# Shaping a minibinder against a DUF2007 domain

A tryptophan stands on a loop of the target, a DUF2007 domain-containing protein from unclassified Straboviridae, close to an exposed strand edge. A 92-residue minibinder meets both features in its starting model. All structures and outcomes described here are computational estimates, and none has been measured.

Target sequence: MITEKIYVVYVNKALTRFLDAYNVKIVSVDVDTDGMGNWNGGFVVEITGRGFEIDIVREFVRELNEDQGGY

Starting binder: GSIQTITVRGTLKAIKSMFNQLGVDLDKLSEKEAITEVKKVWKERIGPGEDVEDKNNVGINTMLALAVNRIPSVKEGSSDNVTSEITIELPQ

Backbone model:
Amino acid sequence: MITEKIYVVYVNKALTRFLDAYNVKIVSVDVDTDGMGNWNGGFVVEITGRGFEIDIVREFVRELNEDQGGY
Amino acid sequence: GSIQTITVRGTLKAIKSMFNQLGVDLDKLSEKEAITEVKKVWKERIGPGEDVEDKNNVGINTMLALAVNRIPSVKEGSSDNVTSEITIELPQ
Repeated sequence: MITEKIYVVYVNKALTRFLDAYNVKIVSVDVDTDGMGNWNGGFVVEITGRGFEIDIVREFVRELNEDQGGY
Repeated sequence: GSIQTITVRGTLKAIKSMFNQLGVDLDKLSEKEAITEVKKVWKERIGPGEDVEDKNNVGINTMLALAVNRIPSVKEGSSDNVTSEITIELPQ
């Protein structure tokens, strides 16, 4: 089990359903900020799981972020 | 079932900025009004088709916790740069 940080636009069911399918758990959700301290349009999320499954999640998250936020 | 514990963090400035960018002005809303507005924005933009009343929904409960905890409390007067840290317990 390892813990990694990912960036997501939203923590919605499109994300959480995928995490559940791969037994990856959310540990924390941080509101991401720009250099001015304003919201940067997404969240830094700590996830825990097996390394292989986290690698799969990272690929999925790249696609999900393109669909949800246009970036 | 077991209980999932999730830590939710943001500076007060970041939380207010986020809700302002989503069209929710927390400074003008009561707690009840903020909950209603956040659920509305969730259905419209963040998770259309999701049940906003689902107490097991990680995302909506994270957002509601940020909205409620940002509203002034007995600790009013904290710096905008201070990180608010909230623990959410969800059944899993």

Substitutions always refer to the binder. Each round modifies the current lead, initially the starting design, and is compared with it.

## The margins of the site and the edge strand

The first round combines L22V and E50K. Binder Leu22 rests against target Trp39, while Glu50 lies against target Lys13 and hydrogen-bonds to its backbone. The variant complex is predicted to bind far less tightly, and the starting design stays. No reliable pose emerges. A positive charge beside the target's lysine is a plausible cause, but the two changes are not separated.

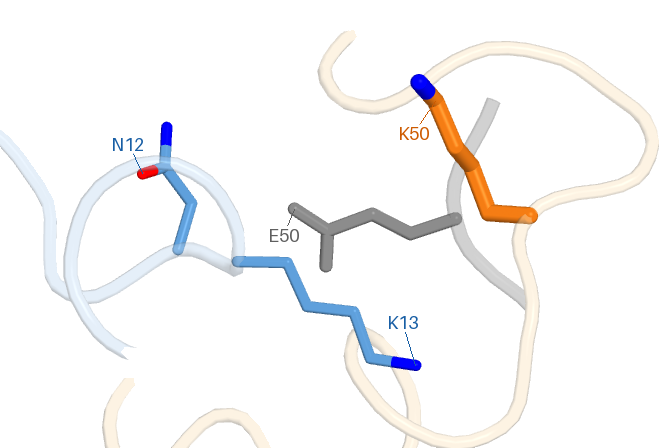
E50K near target Asn12 and Lys13, with the variant laid onto the earlier pose, the old side chain gray, the new one orange and target residues blue. These views use one predicted model apiece and draw its polar contacts as dashes; the discussion ignores those that don't recur across predictions.

V8K replaces a first-strand valine that only grazes target Val29. This form is expected to grip the target far less tightly and is set aside. Its placement is uncertain, perhaps because a long, charged side chain suits this nonpolar setting poorly.

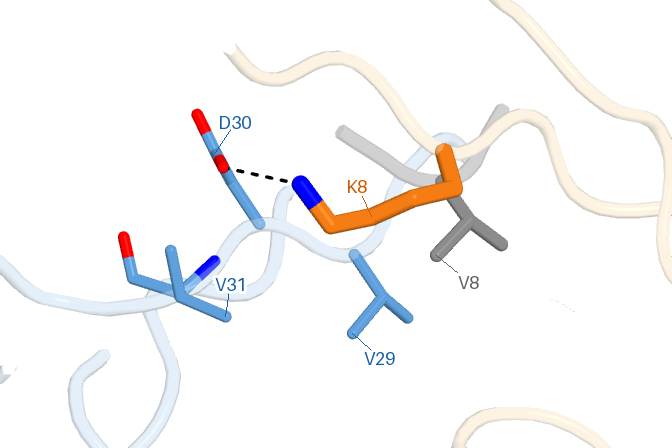
V8K near target Val29, Asp30 and Val31.

Q21M, N57K, V58I and M63F come together. Binder Gln21 contacts target Trp39 and bonds to its backbone, and Met63 meets target Phe43. Asn57 brushes target Lys13, and Val58 brushes target Val11, Thr16 and Ile26. The modelled complex forms far less readily, so the lead stands. The binder shifts: Met21 retains only nonpolar contact with Trp39, while Lys57 reaches target Tyr10, Ile58 Val11 and Asn12, and Phe63 Val31 and Trp39. Backbone bonds to target Val11 appear, but those to Val27 and Asn12 go, suggesting that the new contacts cost the original alignment.

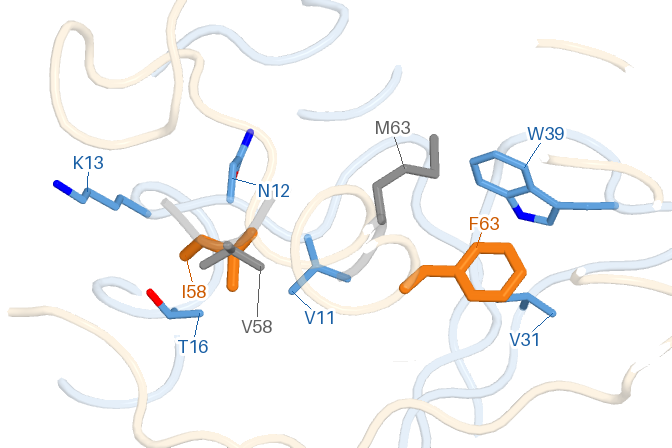
V58I and M63F among target Val11, Asn12, Lys13, Thr16, Val31 and Trp39, with the old binder laid onto the new pose.

T5P and T7I alter the first strand, where Thr5 skims target Ile26 and Val27, and Thr7 pairs through its backbone with Val27 and Val29. The variant is predicted to bind more tightly and becomes the current lead. Both positions keep their contacts, leaving the gain unexplained. Proline may restrict the chain usefully, or isoleucine may suit the strand.

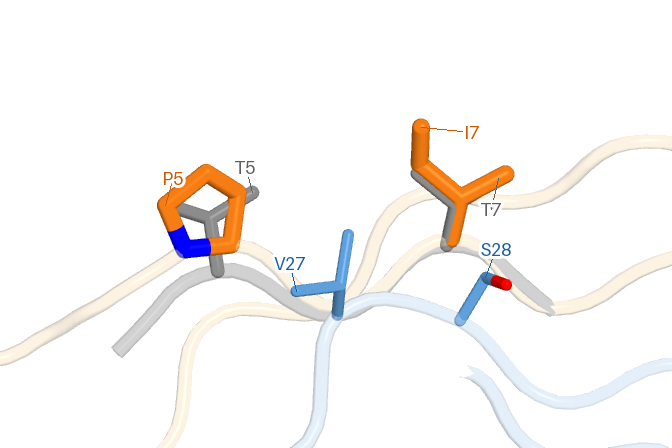
T7I and T5P beside target Val27 and Ser28.

## The first helix and the tryptophan loop

M18E changes a methionine lying against target Trp39 and Phe43. The computed grip is far weaker, and the substitution is dropped. Glu18 still meets Trp39 but not Phe43, and binder contacts with target Val31, Asn38 and the Trp39 backbone disappear despite gains at Ser28 and Val11. Placing a carboxylate among aromatic rings probably costs hydration that they cannot replace.

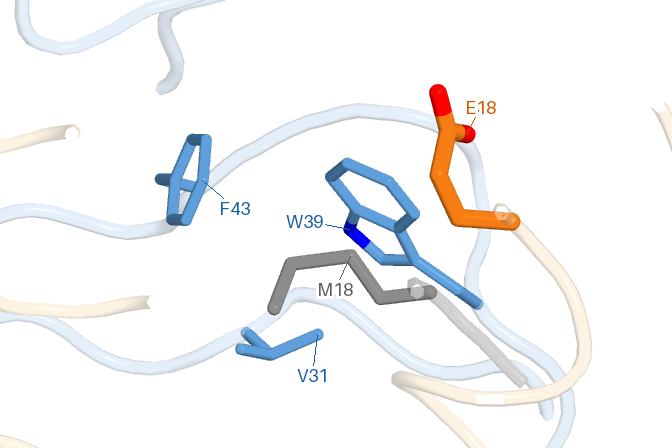
M18E beside target Val31, Trp39 and Phe43.

L12A shortens a first-helix residue with no persistent target contact. The complex is predicted to form more readily, and this variant takes the lead. Ala12 makes no steady contact either, so any benefit is presumably indirect, perhaps through alanine's preference for helices.

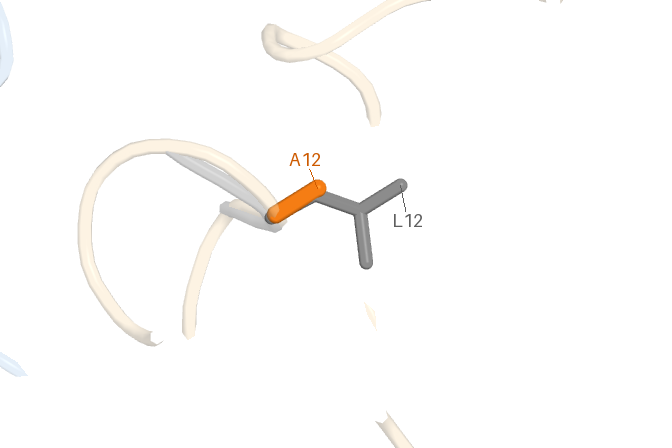
L12A, with no target residue close enough to be drawn.

A14V and M63Q affect an alanine resting on target Val31 and a methionine that now only brushes target Phe43. Predicted binding is far weaker, and neither is kept. No dependable pose is found. A polar amide near the aromatic patch could be responsible, but the pair does not isolate it.

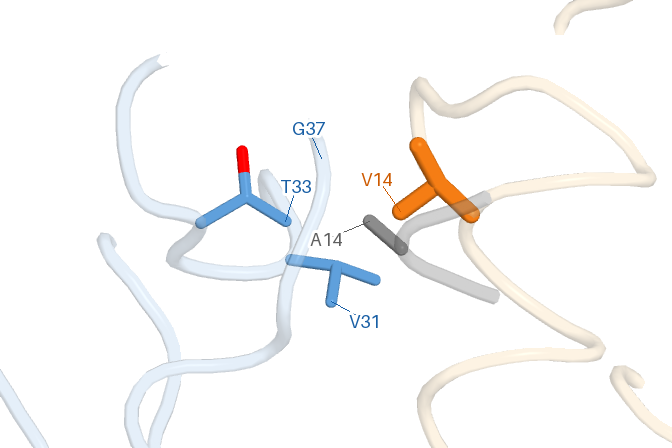
A14V near target Val31, Thr33 and Gly37.

## The paired strand and the neighboring loops

I7Y and I46V modify the isoleucine paired with target Val27 and Val29, and another that contacts target Tyr10 and bonds through its backbone to Asn12. This form is expected to grip about as tightly, leaving the lead unchanged. Val46 preserves both interactions, and Tyr7 keeps the pairing while adding contact with target Val27 and Ser28. Backbone bonds need no particular side chain, which may explain the tolerance.

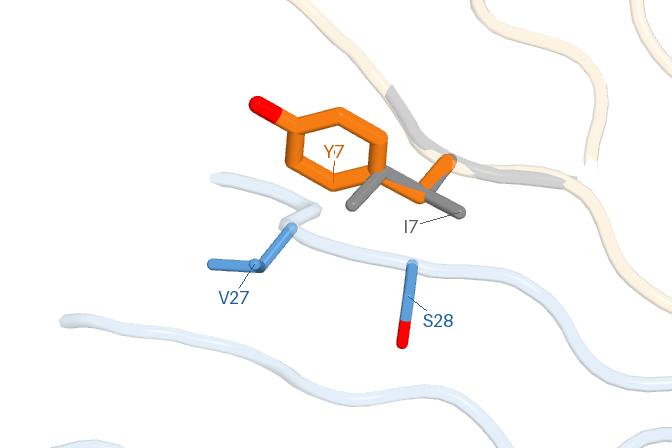
I7Y beside target Val27 and Ser28.

I6W, R9I, A14T and S17H all replace contact residues. Binder Ile6 meets target Ile26, and Ala14 meets Val31. Arg9 pairs with target Val29 and Val31 and forms a salt bridge with Asp30, while Ser17 contacts target Asn38 and bonds to the Trp39 backbone. The complex is computed to form far less readily, and the set is discarded. Without a credible pose, crowding from the three enlarged side chains and loss of the salt bridge remain only possibilities.

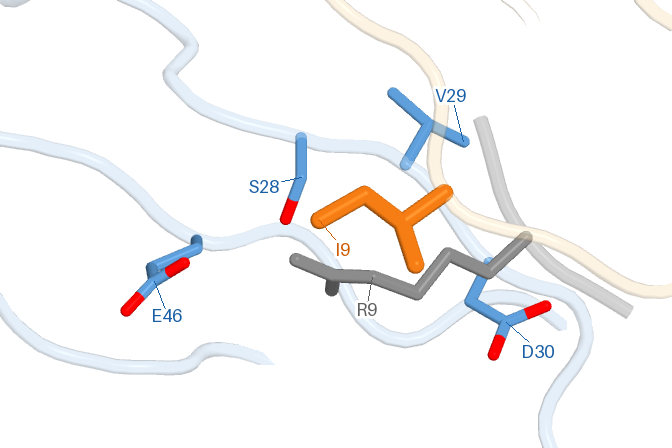
R9I near target Ser28, Val29, Asp30 and Glu46.

K13T and N57G replace the binder's Lys13, which bonds to the backbone of target Met36 and lies against Gly37, and Asn57, which grazes the target's own Lys13. The variant is predicted to bind far less tightly and is not retained. Thr13 still meets Gly37 but loses the bond, and Gly57 has no lasting contact. Interactions with target Asn38 and Asn12 also lapse, although some strand contacts appear. Threonine may be too short to secure the loop, and glycine may loosen the binder.

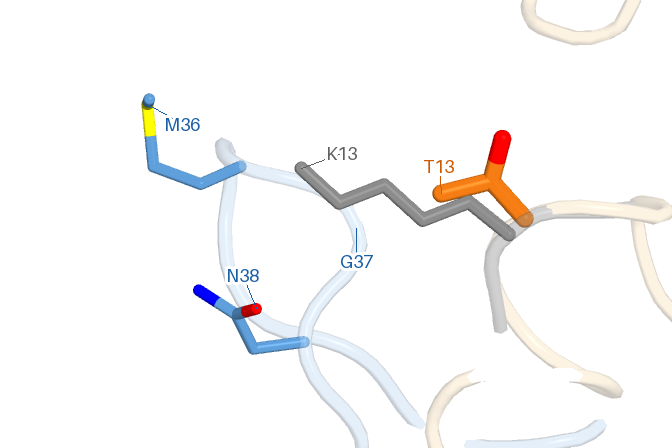
K13T beside target Met36, Gly37 and Asn38.

Q21S shortens the glutamine that touches target Trp39 and bonds to its backbone. The modelled grip is about equal, so the lead keeps Gln21. Ser21 maintains contact without the hydrogen bond, suggesting that this bond contributes little.

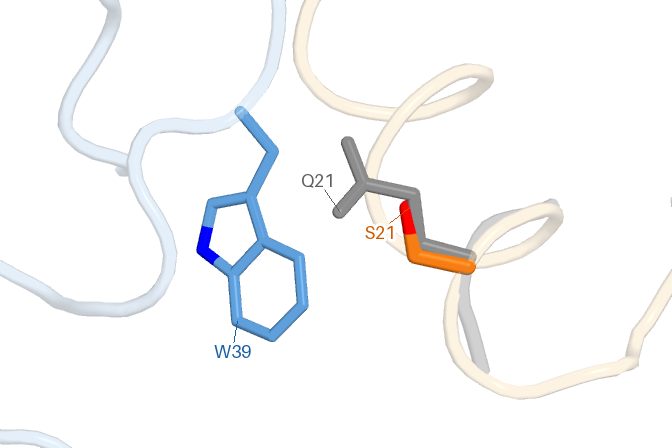
Q21S beside target Trp39.

R9Q removes the charge from the strand-pairing arginine that bridges to target Asp30. The complex is expected to form far less readily, and Arg9 stays. Gln9 preserves the pairing and hydrogen-bonds to Asp30, but the salt bridge is gone, as are binder Gln92's contacts with target Lys25 and Gln21's bond to Trp39. A neutral hydrogen bond apparently cannot make up for these combined losses.

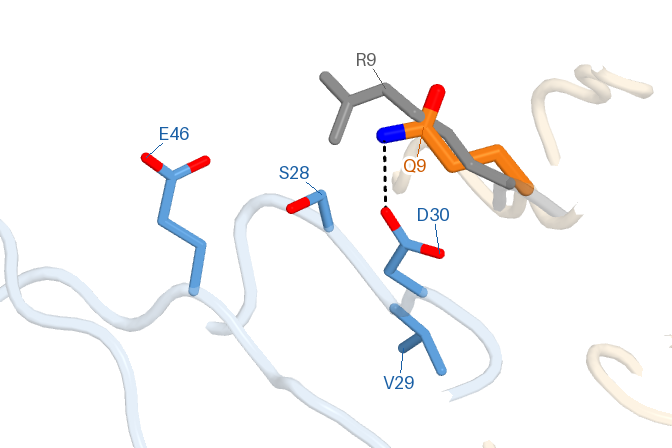
R9Q near target Ser28, Val29, Asp30 and Glu46.

## The third helix and the strand face

G47A, T62V, N81D and T87V are introduced together. Binder Gly47 skims target Asn12 and Thr62 rests on target Val29, while Asn81 and Thr87 have no steady contact. The variant is predicted to bind more tightly, and all four enter the current lead. Only Val62 of the four consistently touches the target, still at Val29. Binder Ile6 and Arg9 gain contacts with target Ser28, and Val58 with Thr16, while Ile46 loses its bond to Asn12. Exchanging a hydroxyl for a methyl plausibly suits Val29, though no single substitution can be credited.

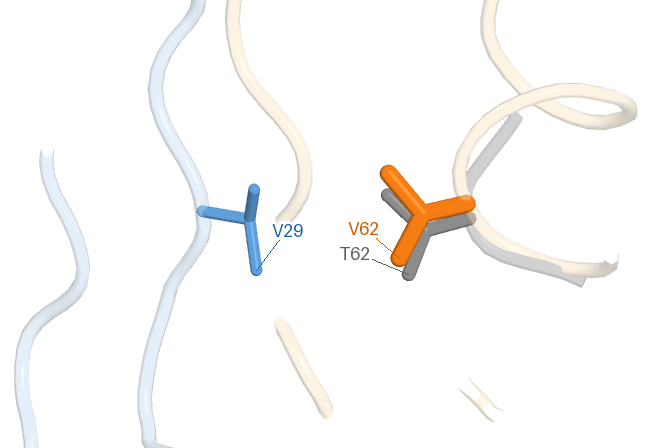
T62V beside target Val29.

I6P, K13R, V58A and L66F span the interface. Binder Ile6 contacts target Ile26 and Ser28, Lys13 holds Met36 and Gly37, Val58 meets Val11 and Thr16, and Leu66 meets Val31. The computed grip is far weaker, and the lead stands. Pro6 loses Ser28, Arg13 loses the Met36 bond, and Ala58 only brushes Thr16. Binder Gln92 also gives up its bonds to target Lys25 and Ile26. Phe66 adds contact with target Phe43 and Arg9 bridges to Glu46, but these gains seem insufficient against such scattered losses.

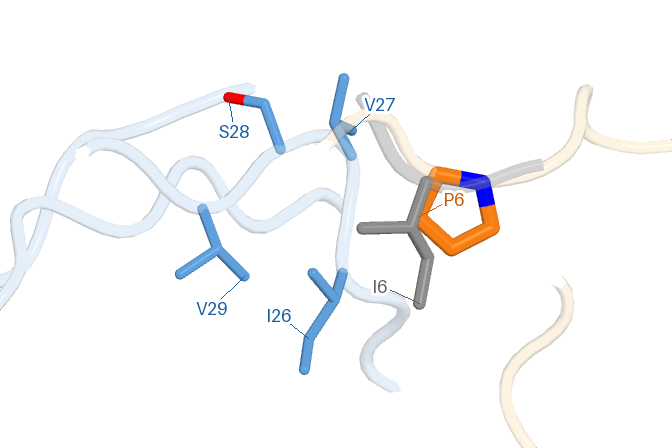
I6P along target Ile26, Val27, Ser28 and Val29.

I7V trims the isoleucine that pairs with target Val27 and Val29 and now touches Ser28. The modelled complex forms about as readily, so Ile7 remains. Valine keeps the backbone bonds without the Ser28 contact, again suggesting that pairing matters more here than side-chain size.

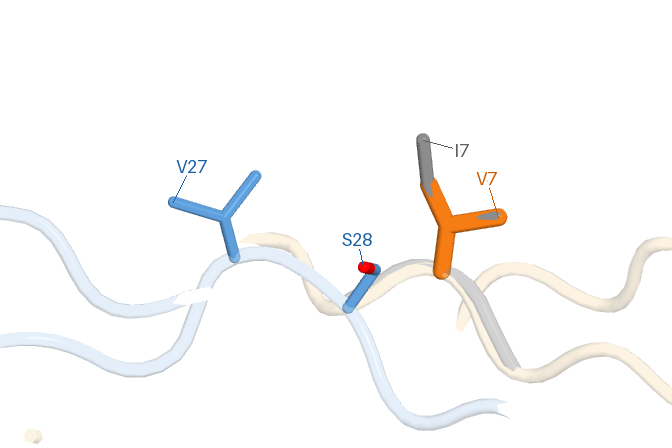
I7V beside target Val27 and Ser28.

## Around the aromatic patch

K13R and I46W replace the lysine at target Met36 and Gly37 and the isoleucine against target Tyr10. The variant is predicted to bind less tightly and is set aside. Trp46 bonds through its backbone to Tyr10 and touches Tyr10, Trp39 and Phe43, but binder Trp42 loses target Asn12. Arg13 again lacks the Met36 bond, so lysine's geometry may matter beyond its charge, although the tryptophan could equally be responsible.

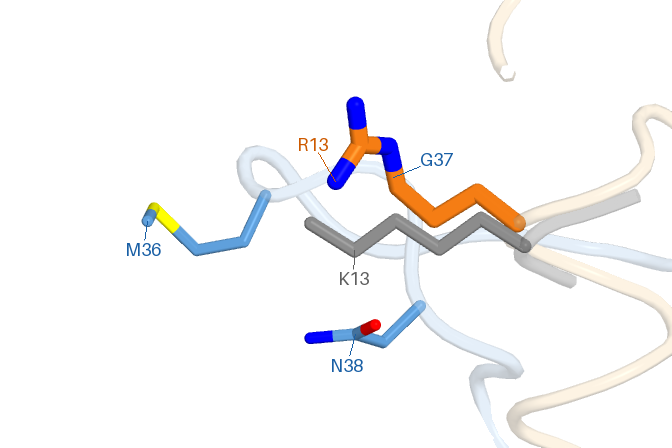
K13R beside target Met36, Gly37 and Asn38.

R9L and A14V change the arginine that pairs with the target strand and bonds to Ser28 and Asp30, and the alanine against target Val31. This form is expected to grip about as tightly, and the lead is retained. Leu9 keeps the pairing and touches Asp30 without either side-chain bond, while Val14 reaches target Val31, Thr33 and Trp39. Added nonpolar contact may offset the missing salt bridge, which is evidently not indispensable. Valine can also fit at position 14, making M63Q the likelier problem in the earlier pair.

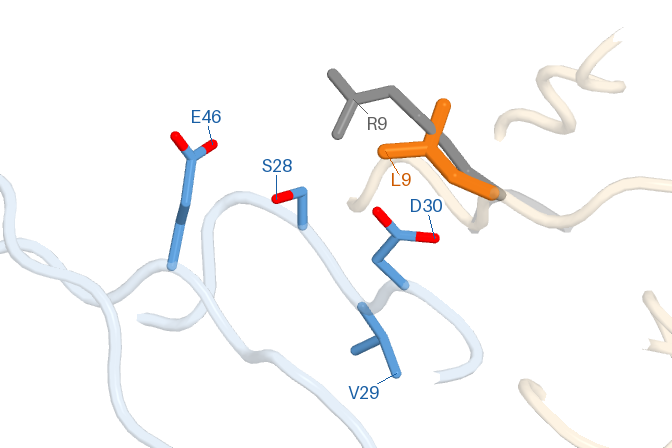
R9L near target Ser28, Val29, Asp30 and Glu46.

L66D replaces the third-helix leucine against target Val31. The complex is predicted to form far less readily, and leucine stays. No trustworthy pose results, probably because a short, charged side chain is ill suited to this hydrophobic patch.

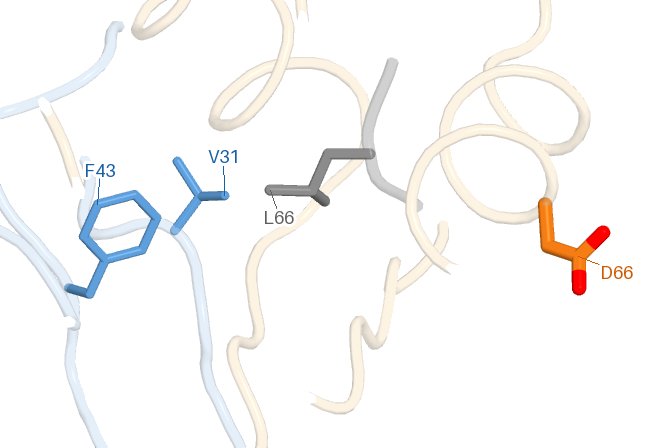
L66D near target Val31 and Phe43, with the variant laid onto the earlier pose.

L22S removes a leucine resting against target Trp39. Computed binding is about as tight, and the lead is unchanged. Ser22 merely grazes target Tyr10, while binder Trp42 gains contact with Tyr10 and Asn57 with target Lys13. Leu22 thus appears dispensable, which strengthens the suspicion on E50K in the first round.

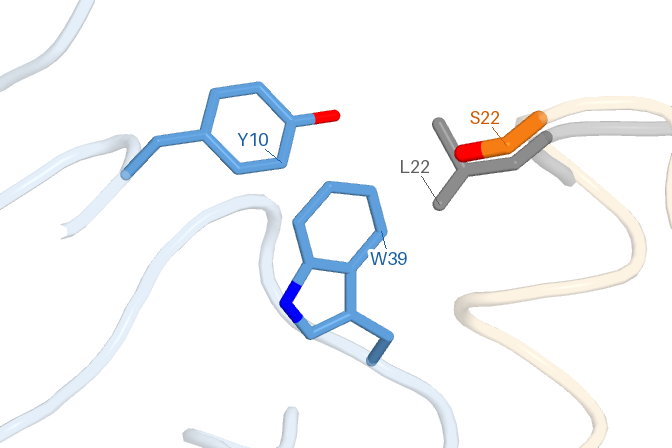
L22S near target Tyr10 and Trp39.

## What the target asks of a binder

The best design carries T5P, T7I, L12A, G47A, T62V, N81D and T87V. It is predicted to bind far more tightly than the starting design, with a confidently modelled interface.

Final binder: GSIQPIIVRGTAKAIKSMFNQLGVDLDKLSEKEAITEVKKVWKERIAPGEDVEDKNNVGINVMLALAVNRIPSVKEGSSDDVTSEIVIELPQ

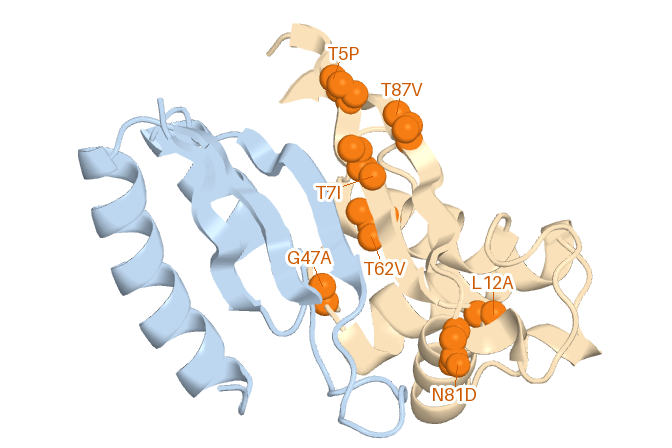
The final complex, with the target pale blue, the binder pale orange and side chains that differ from the start shown as orange spheres.

The predictions favor a binder strand paired through positions 7 and 9 with target Val27, Val29 and Val31. Position 7 accepts isoleucine, valine or tyrosine. Position 9 favors arginine over glutamine opposite target Asp30, although leucine serves when accompanied by Val14.

Around this strand, the models favor nonpolar side chains: binder Met18 against target Trp39 and Phe43, Leu66 and a small residue at 14 against Val31, and Val62 against Val29. They also support keeping binder Lys13 at the target's Met36 backbone and acidic Glu50 and Asp54 beside the target's Lys13, though none of these is tested alone. Binder positions 21 and 22 each tolerate serine.

The clearest things to avoid are the charges tried at binder positions 8, 18 and 66, each of which alone sharply weakens predicted binding. Extra contacts from larger side chains offer no assured gain, particularly when the strand pairing or loop bonds are lost with them.